A phenylalanine on one of the target's helices sat at the centre of this binding site, with leucines and isoleucines to one side and glutamates to the other. The target was a TerB family tellurite resistance protein from Bacteroidota, possibly a single domain of it, and the binder was a 63-residue minibinder. All structures and outcomes here were computed, with a model's assessment of the interface standing in for any measurement of binding.

Target sequence: MNFFNPIKEKMNEKLSLLKELIKLSRVDKEVRDEEYQFLVIIAKTLGISNQELDDIFKKYIEFTPPKLEPHRILQFQRLVLLANVDLELDKKELSHLKKAGFLLGLREEAINKVIQEMHNHERGLIPEKILIDIFKVFHN

Starting binder sequence: SEEDEGLSPEELAAKRKQNRETMKAMYNLYLSKMKGAKSEEEKKRIRRIYLKYYLIFLIVSGV

Backbone model:
């Protein structure tokens, strides 16, 4: 893969990220018409075919994390924000969030600290400096 | 965003226009569902669904 395939690499990143966001947001497994209608709009914008969208629910898609560590940390912060919008954060939701952190290449100790810290902030919005400090301590 | 690197000004403008049209479409869908809502509980559910998918779009689009 060279520089003339960045669109396909970016599409695979978007598909895998979209899959993880959907998995995090659908803990109870119900798909309401309202949710699907929004998802179709998003898929159309991303150039995701109806078949690819349906495959997100049925097939394994290899997770493609951002290449740079700061982007992986920022993506995890966004997953935390999403979890705090719609979830009660029971054992299943927390396990799913931890798994997403592992897939992003983050250490378990740092992931656990972020999950602990999110309870101290409105809607789980952890300031960027605090996130960076957490990952610096556990990275080395 | 790192995705925006390497895009021509024309390509970047087209991407931003497409993103604005998507946000407008999602908002219009939200308004349509709110017009049909019959209880405060249903309105709260529609609002949370809209916010959830709006955030999902921002995350996947890199905006």
């Amino acid at each position: 893969m060279n520089f003339f395939n960045p669109i396909k690499e970016k599409m695979n990143e978007k598909l895998s990220l979209l899959k993880e966001l959907i998995k995090l947001s659908r803990v109870d497994k119900e798909v309401r018409d309202e949710e699907y209608q929004f998802l179709v709009i998003i898929a159309k914008t991303l150039g995701i075919s109806n078949q690819e969208l349906d495959d997100i629910f049925k097939k394994y898609i290899e997770f493609t994390p951002p290449k740079l560590e700061p982007h992986r940390i920022l993506q995890f912060q966004r997953l935390v924000l999403l979890a705090n919008v719609d979830l009660e954060l029971d054992k299943k939701e927390l396990s799913h969030l931890k798994k997403a952190g592992f897939l992003l290449g983050l250490r378990e100790e740092a992931i656990n600290k972020v999950i602990q810290e999110m309870h101290n902030h409105e809607r789980g919005l952890i300031p960027e400096k605090i996130l960076i400090d957490i990952f610096k301590v556990f990275h080395n | 965003s790192e995705e925006d690197e390497g895009l021509s000004p024309e390509e970047l403008a087209a991407k931003r226009k497409q993103n604005r049209e998507t946000m407008k479409a999602m908002y219009n869908l939200y308004l349509s569902k709110m017009k049909g809502a019959k209880s405060e509980e249903e309105k709260k559910r529609i609002r949370r669904i809209y916010l959830k998918y709006y955030l999902i779009f921002l995350i996947v689009s890199g905006v």

That phenylalanine, target Phe38, was surrounded by Met26 and Leu29 from the binder's first helix and Ile49, Tyr50 and Tyr53 from its second. The second helix continued across the target's Leu21 and Leu82 and ended near its Leu17, Leu18 and Leu46. Each trial made several swaps in the binder and was compared with the reference, the best design up to that point.

## Trial 1

Gln18Arg/Lys33Met/Lys44Glu/Arg47Lys ranked about level with the reference, which was the starting design, and was not kept. In the first helix, Met33 gave up the lysine's hydrogen bond to target Gln37 but reached Phe38. Arg18 still lay against target Thr45, without the glutamine's hydrogen bond to its backbone. Binder positions 44 and 47 made no lasting contact before or after. Losses and gains may have roughly cancelled.

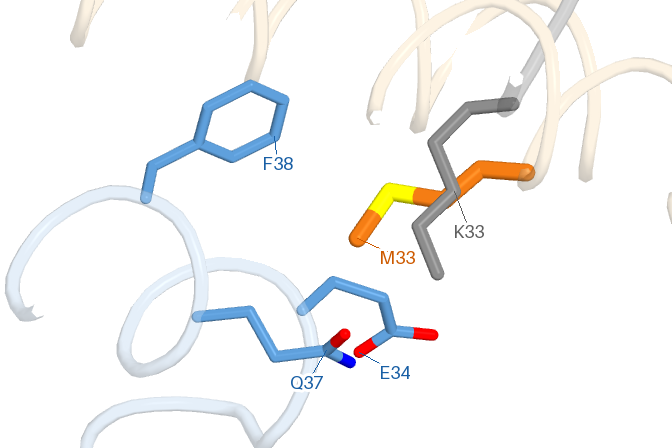
Lys33Met beside target Glu34, Gln37 and Phe38, with the old side chain gray, the new one orange and target residues blue. These views use one predicted model apiece and draw its polar contacts as dashes; a bond that most other predictions lack is treated as absent in the text.

## Trial 2

Glu2Ser/Tyr53Pro/Ile56Thr/Phe57His ranked far lower, and the model could not place the binder reliably. Three swaps fell on the second helix's hydrophobic face: Tyr53 had covered target Phe38, Leu39 and Ile42, Ile56 had met Leu21 and Leu82, and Phe57 had met Ile42 and Thr45. Proline tends to break helices, while threonine and histidine are more polar than the residues they replaced, so several explanations were plausible.

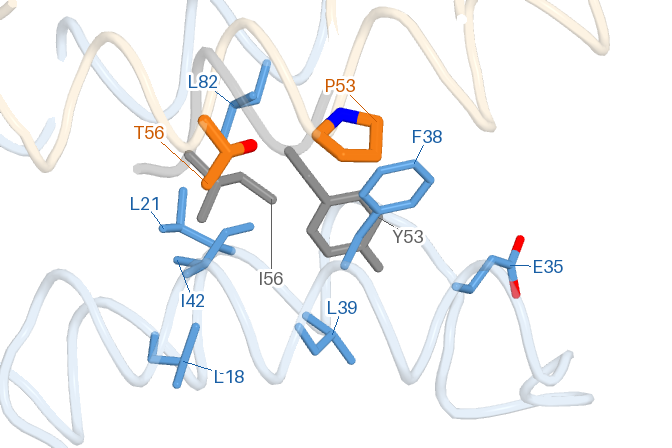
Tyr53Pro and Ile56Thr among target Leu21, Glu35, Phe38, Leu39, Ile42 and Leu82.

## Trial 3

With Leu29Asp/Tyr30Gln/Leu55Phe/Ile56Leu, the design ranked far lower. Leu29 had rested on target Gln37, Phe38 and Ile41, whereas the short, charged aspartate held none of them. Phe55 traded target Leu81 for Val85, and Leu56 traded Leu82 for Ile42. The binder shifted and lost its hydrogen bonds to target Thr45. New contacts from binder Met23 and Gln30 apparently did not compensate.

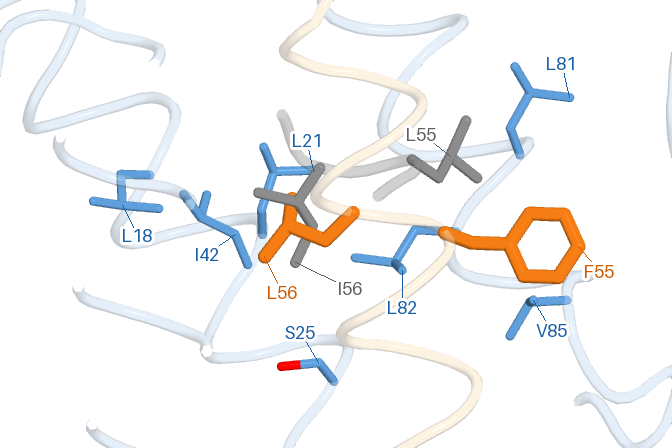
Ile56Leu and Leu55Phe near target Leu21, Ile42, Leu81, Leu82 and Val85.

## Trial 4

Thr22His/Arg48Tyr/Tyr50Met/Ile56Lys fell far below the reference, with no trustworthy binding position. Thr22 had hydrogen-bonded to target Thr45, Arg48 had formed a salt bridge with Asp86, and Tyr50 had touched Phe38. Lys56 would have put a charge between target Leu21 and Leu82, a likely cost because burying an unpaired charge strips away its water, though the other swaps could also have contributed.

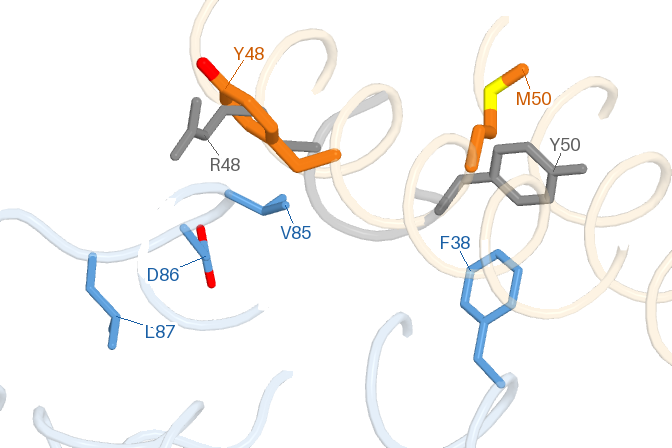
Arg48Tyr and Tyr50Met, laid onto the reference pose, near target Phe38, Val85, Asp86 and Leu87.

## Trial 5

Ala25Lys/Leu29Ala/Ile49Leu/Val60Glu ranked lower. The binder adopted a different pose, in which its positions 25, 29 and 49 lost their steady hold on the target's Phe38 and Ile41 region. Val60 had nestled among target Leu17, Leu18 and Leu46, but Glu60 lay against Thr45 instead. A carboxylate probably suited those leucines poorly, and alanine offered little surface to replace Leu29.

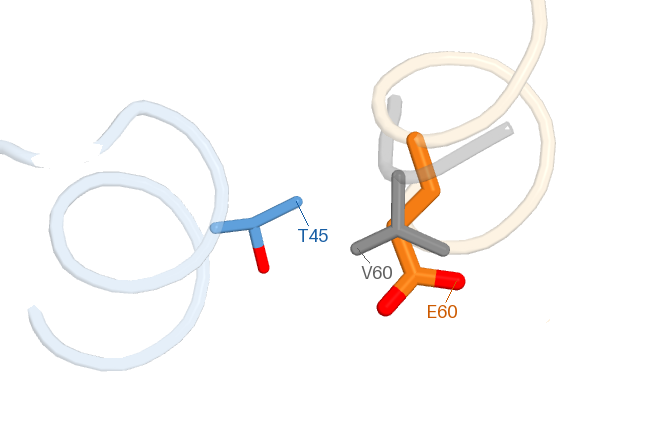
Val60Glu beside target Thr45, with the old binder laid onto the new pose.

## Trial 6

Glu2Ser/Thr22Ala/Tyr30Phe/Lys52Arg left the ranking essentially unchanged and was not carried forward. Ser2 let go of target His71, and Ala22 could not hydrogen-bond to Thr45. Arg52 formed its salt bridge with target Asp86, where the lysine had used Glu35, and Phe30 only grazed Phe38, as the tyrosine had. The lost hydrogen bonds therefore seemed dispensable in this combination.

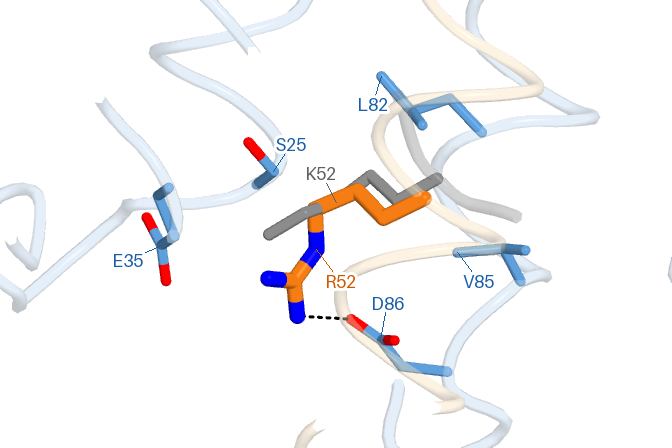
Lys52Arg near target Ser25, Glu35, Val85 and Asp86.

## Trial 7

The design carrying Thr22Lys/Leu29Glu/Tyr30Leu/Lys33Arg ranked far lower. Arg33 hydrogen-bonded to target Gln37 and the backbone of Glu34, but Glu29 brought a charge up against Phe38 and Ile41. Lys22 lost the hydrogen bond to target Thr45, and binder Gln18 also left that residue. As in trials 3 and 5, replacing Leu29 accompanied a drop, suggesting that its nonpolar bulk was useful.

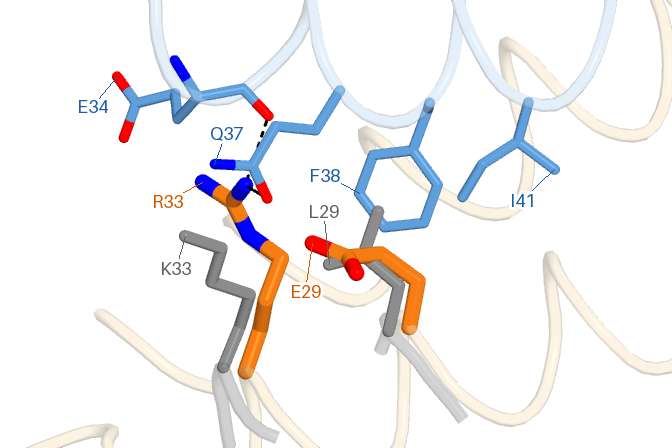
Leu29Glu and Lys33Arg against target Glu34, Gln37, Phe38 and Ile41.

## Trial 8

Gln18Arg/Lys33Leu/Leu51Arg/Leu58Lys ranked higher and became the reference, carrying all four swaps forward. Leu33 exchanged the hydrogen bond to target Gln37 for nonpolar contact with Phe38, while Arg18 stayed against Thr45. Positions 51 and 58 had no stable target contact, and charged residues may have suited them better if they faced solvent. Binder Tyr53 gained a hydrogen bond to target Glu35, and Arg48 lost its salt bridge to Asp86. Trial 1 had shown Arg18, the Tyr53 bond and a Phe38 contact from position 33 without rising, so the contacts did not fully explain the gain.

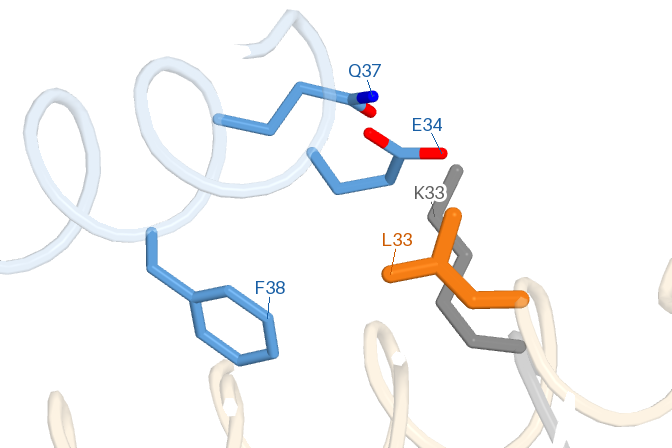
Lys33Leu beside target Glu34, Gln37 and Phe38.

## Trial 9

Glu2Asp/Ala25Ser/Tyr50Ala/Tyr53Arg ranked below the new reference. Arg53 formed a salt bridge with target Glu35 and a hydrogen bond to Ser25, but lacked the tyrosine's contact with Ile42. Ala50 offered Phe38 only a methyl group in place of a ring. Asp2 hydrogen-bonded to target His71, and Ser25 of the binder stayed on Ile41. The added polar interactions may not have repaid the loss of two aromatic side chains.

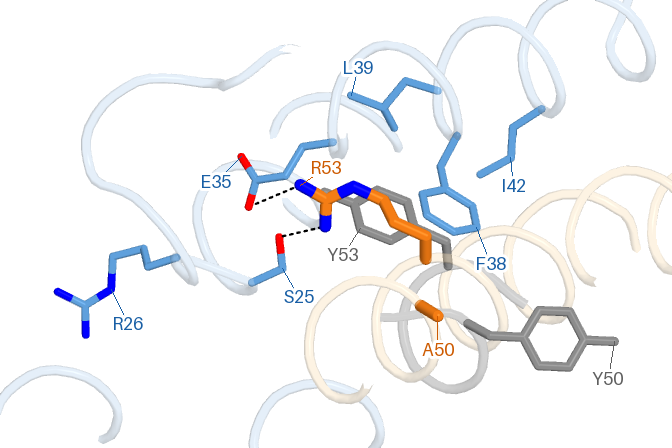
Tyr53Arg and Tyr50Ala near target Ser25, Glu35, Phe38, Leu39 and Ile42.

## Trial 10

For Glu3Pro/Met26Glu/Arg48Glu/Leu55Ile, the ranking was far lower and the binder's placement uncertain. Met26 had spanned target Phe38, Ile41 and Ile42, an unwelcoming surface for glutamate. Glu48 would have faced the like charge of target Asp86, and Pro3 could not keep the salt bridge to Lys14. Even the mild change to Ile55, beside target Leu81 and Leu82, could not be cleared of blame.

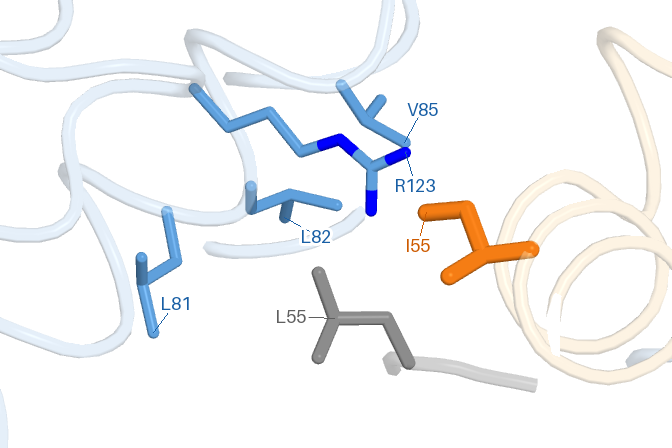
Leu55Ile, laid onto the reference pose, near target Leu81, Leu82, Val85 and Arg123.

## Trial 11

Glu2Pro/Glu3Asp/Ala25Lys/Val60Ala ranked much the same as the reference, which stayed in place. In the binder's opening loop, Pro2 touched target Leu74 as well as His71, while Asp3 lost the salt bridge to Lys14. Lys25 only brushed target Ile41, and Ala60 made light contact with Leu17, Leu21 and Leu46. Valine thus appeared not to be essential at the end of the second helix.

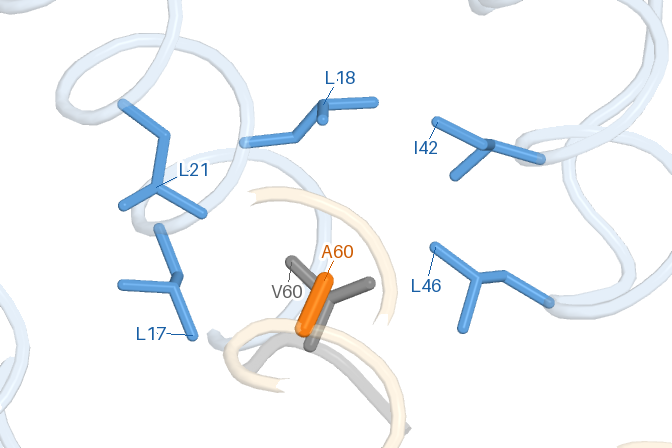
Val60Ala among target Leu17, Leu18, Leu21, Ile42 and Leu46.

## Trial 12

A lower ranking followed Arg18Gln/Ala25Tyr/Leu33Ser/Leu55Glu. Ser33 no longer reached target Phe38, and Glu55 left Leu81 and Leu82, touching only Val85. Tyr25 remained on target Ile41, but binder Gln18 and Thr22 both lost Thr45. Replacing two interface leucines with polar residues probably left nonpolar target surface less well covered.

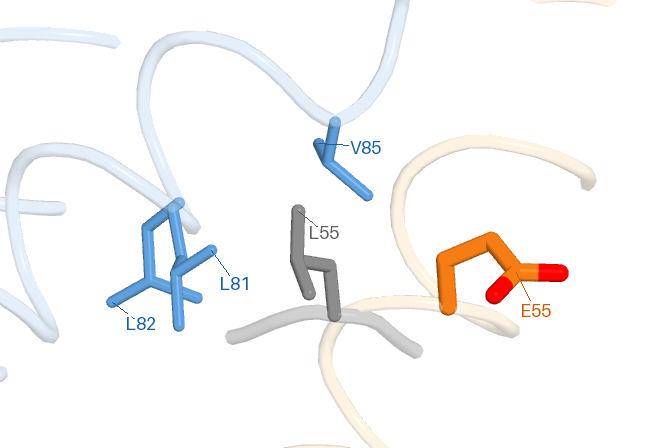
Leu55Glu near target Leu81, Leu82 and Val85.

## Trial 13

Glu2Gln/Met26Val/Tyr50Val/Val60His ranked far lower. The shorter Val26 kept target Phe38 but lost Ile41 and Ile42, Val50 presented less surface to Phe38, and Gln2 left His71. His60 retained the contacts with the target's leucines and added a hydrogen bond to the Lys14 backbone. Lost reach at position 26 and a bulkier polar ring at position 60 were both possible causes.

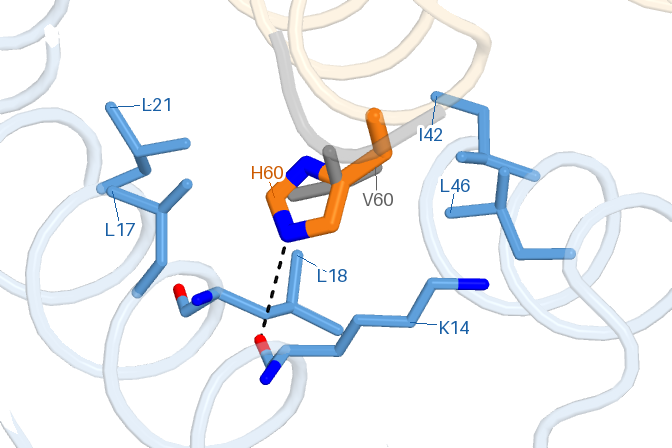
Val60His among target Lys14, Leu17, Leu18, Leu21 and Leu46.

## Trial 14

Glu3Asp/Ala25Asn/Lys52Met/Val60Tyr also ranked far below the reference. Met52 gave up a salt bridge with target Asp86 and a hydrogen bond to the Ser25 backbone, although it gained Leu82. Tyr60, like histidine, reached the backbone of target Lys14. Asp3 paired with target Lys10 and Lys14, and Asn25 stayed on Ile41. Elsewhere, binder contacts with His71 and Thr45 were lost, as was the Tyr53 hydrogen bond, perhaps because the large ring disturbed the fit.

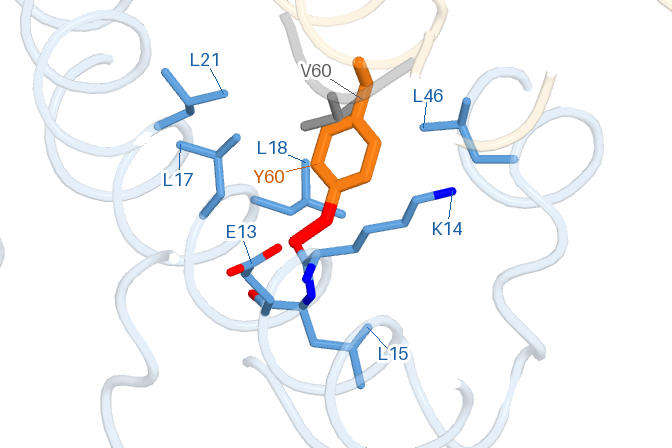
Val60Tyr near target Lys14, Leu17, Leu18 and Leu46.

## Trial 15

Glu3Leu/Thr22Ser/Leu33Val/Val60Arg dropped far down the ranking, and no dependable complex emerged. Leu3 could not form the salt bridge to target Lys14, and positions 22 and 33 became smaller beside Thr45 and Phe38. Arg60 would have introduced both bulk and charge among the target's leucines, making it a reasonable but unproven suspect.

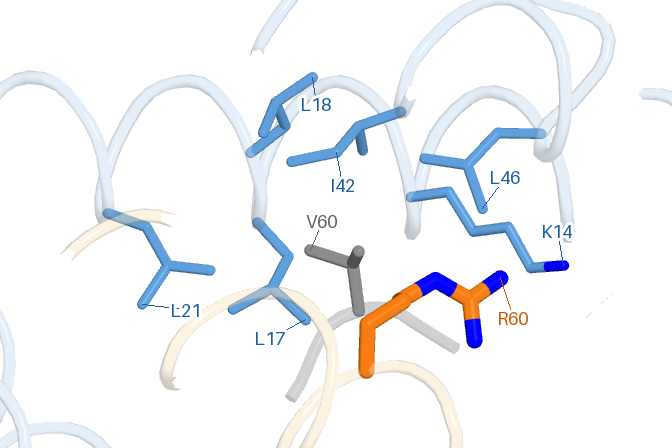
Val60Arg, laid onto the reference pose, near target Lys14, Leu17, Leu18 and Leu46.

## Trial 16

With Arg18Tyr/Thr22His/Leu33His/Val60Lys, the binder ranked far lower. Tyr18 and His33 hydrogen-bonded to the target's Lys44 backbone and Gln37 respectively, while His22 lost the bond to Thr45. Lys60 kept only Leu46 of the valine's partners. Binder Met26 also lost target Ile42, and Ile59 lost Leu21. Once more, new hydrogen bonds seemed a poor exchange for nonpolar packing.

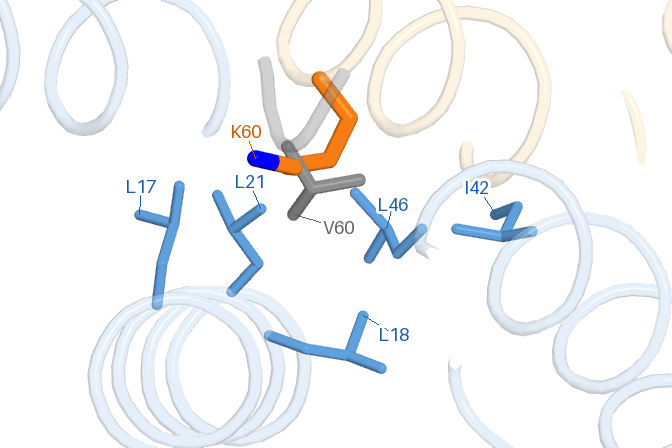
Val60Lys among target Leu17, Leu18, Leu21 and Leu46.

## Trial 17

Glu2Pro/Ile46Leu/Ile49Thr/Val60Ala ranked higher and replaced the reference, with all four swaps kept. Pro2 again touched target His71 and Leu74, and Ala60 rested on Leu46. Binder Leu46 reached target Glu34, which the isoleucine had not held, while Thr49 kept Phe38 and released Glu35. Binder Glu3 formed a salt bridge with target Arg78, and Leu55 gained Val85. Pro2 and Ala60 had also appeared in trial 11 without a gain, so the difference may have come from positions 46 and 49, or from retaining Glu3 and Ala25.

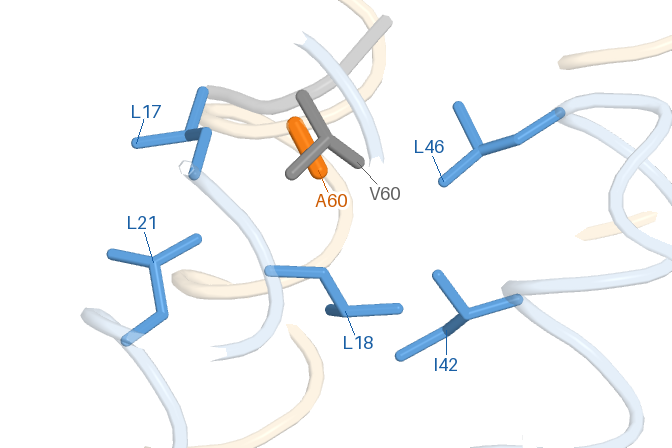
Val60Ala near target Leu17, Leu18, Leu21 and Leu46.

## The final design

The best design overall combined the swaps from trials 8 and 17. It ranked far higher than the start, and its interface was predicted with confidence.

Final binder sequence: SPEDEGLSPEELAAKRKRNRETMKAMYNLYLSLMKGAKSEEEKKRLRRTYRKYYLIFKIASGV

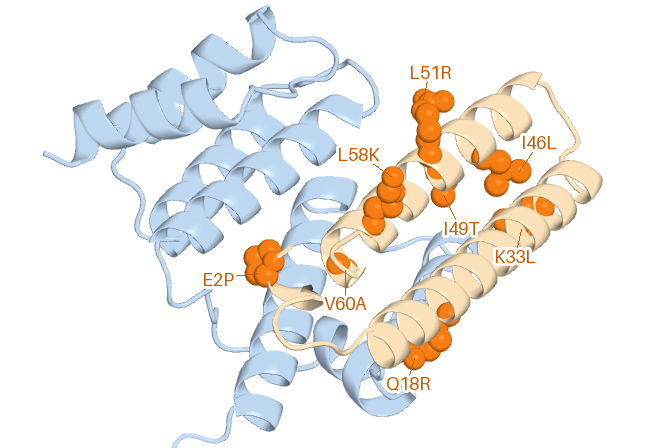
The final complex, with the target pale blue, the binder pale orange and side chains that differ from the start as orange spheres.

## What the target wants

No swap was tested alone, so these preferences were inferred from combinations. The predictions favored broad nonpolar coverage of target Phe38, Ile41 and Ile42, supplied by a long methionine at binder position 26, leucines at 29 and 33, and aromatic rings at 50, 53 and 57. They also favored aliphatic residues at 55, 56 and 59 over target Leu21, Leu81 and Leu82. Position 60 did best with something small and nonpolar, alanine or valine, as every design with a larger polar or charged residue there ranked lower.

At the rim, the favored design paired binder Lys52 with target Asp86, Arg45 with Glu34, Glu3 with Arg78 and Tyr53 with Glu35, and it accepted charges at positions 51 and 58. The predictions argued against charges on the hydrophobic face, proline within the second helix, and giving up nonpolar packing to gain a hydrogen bond.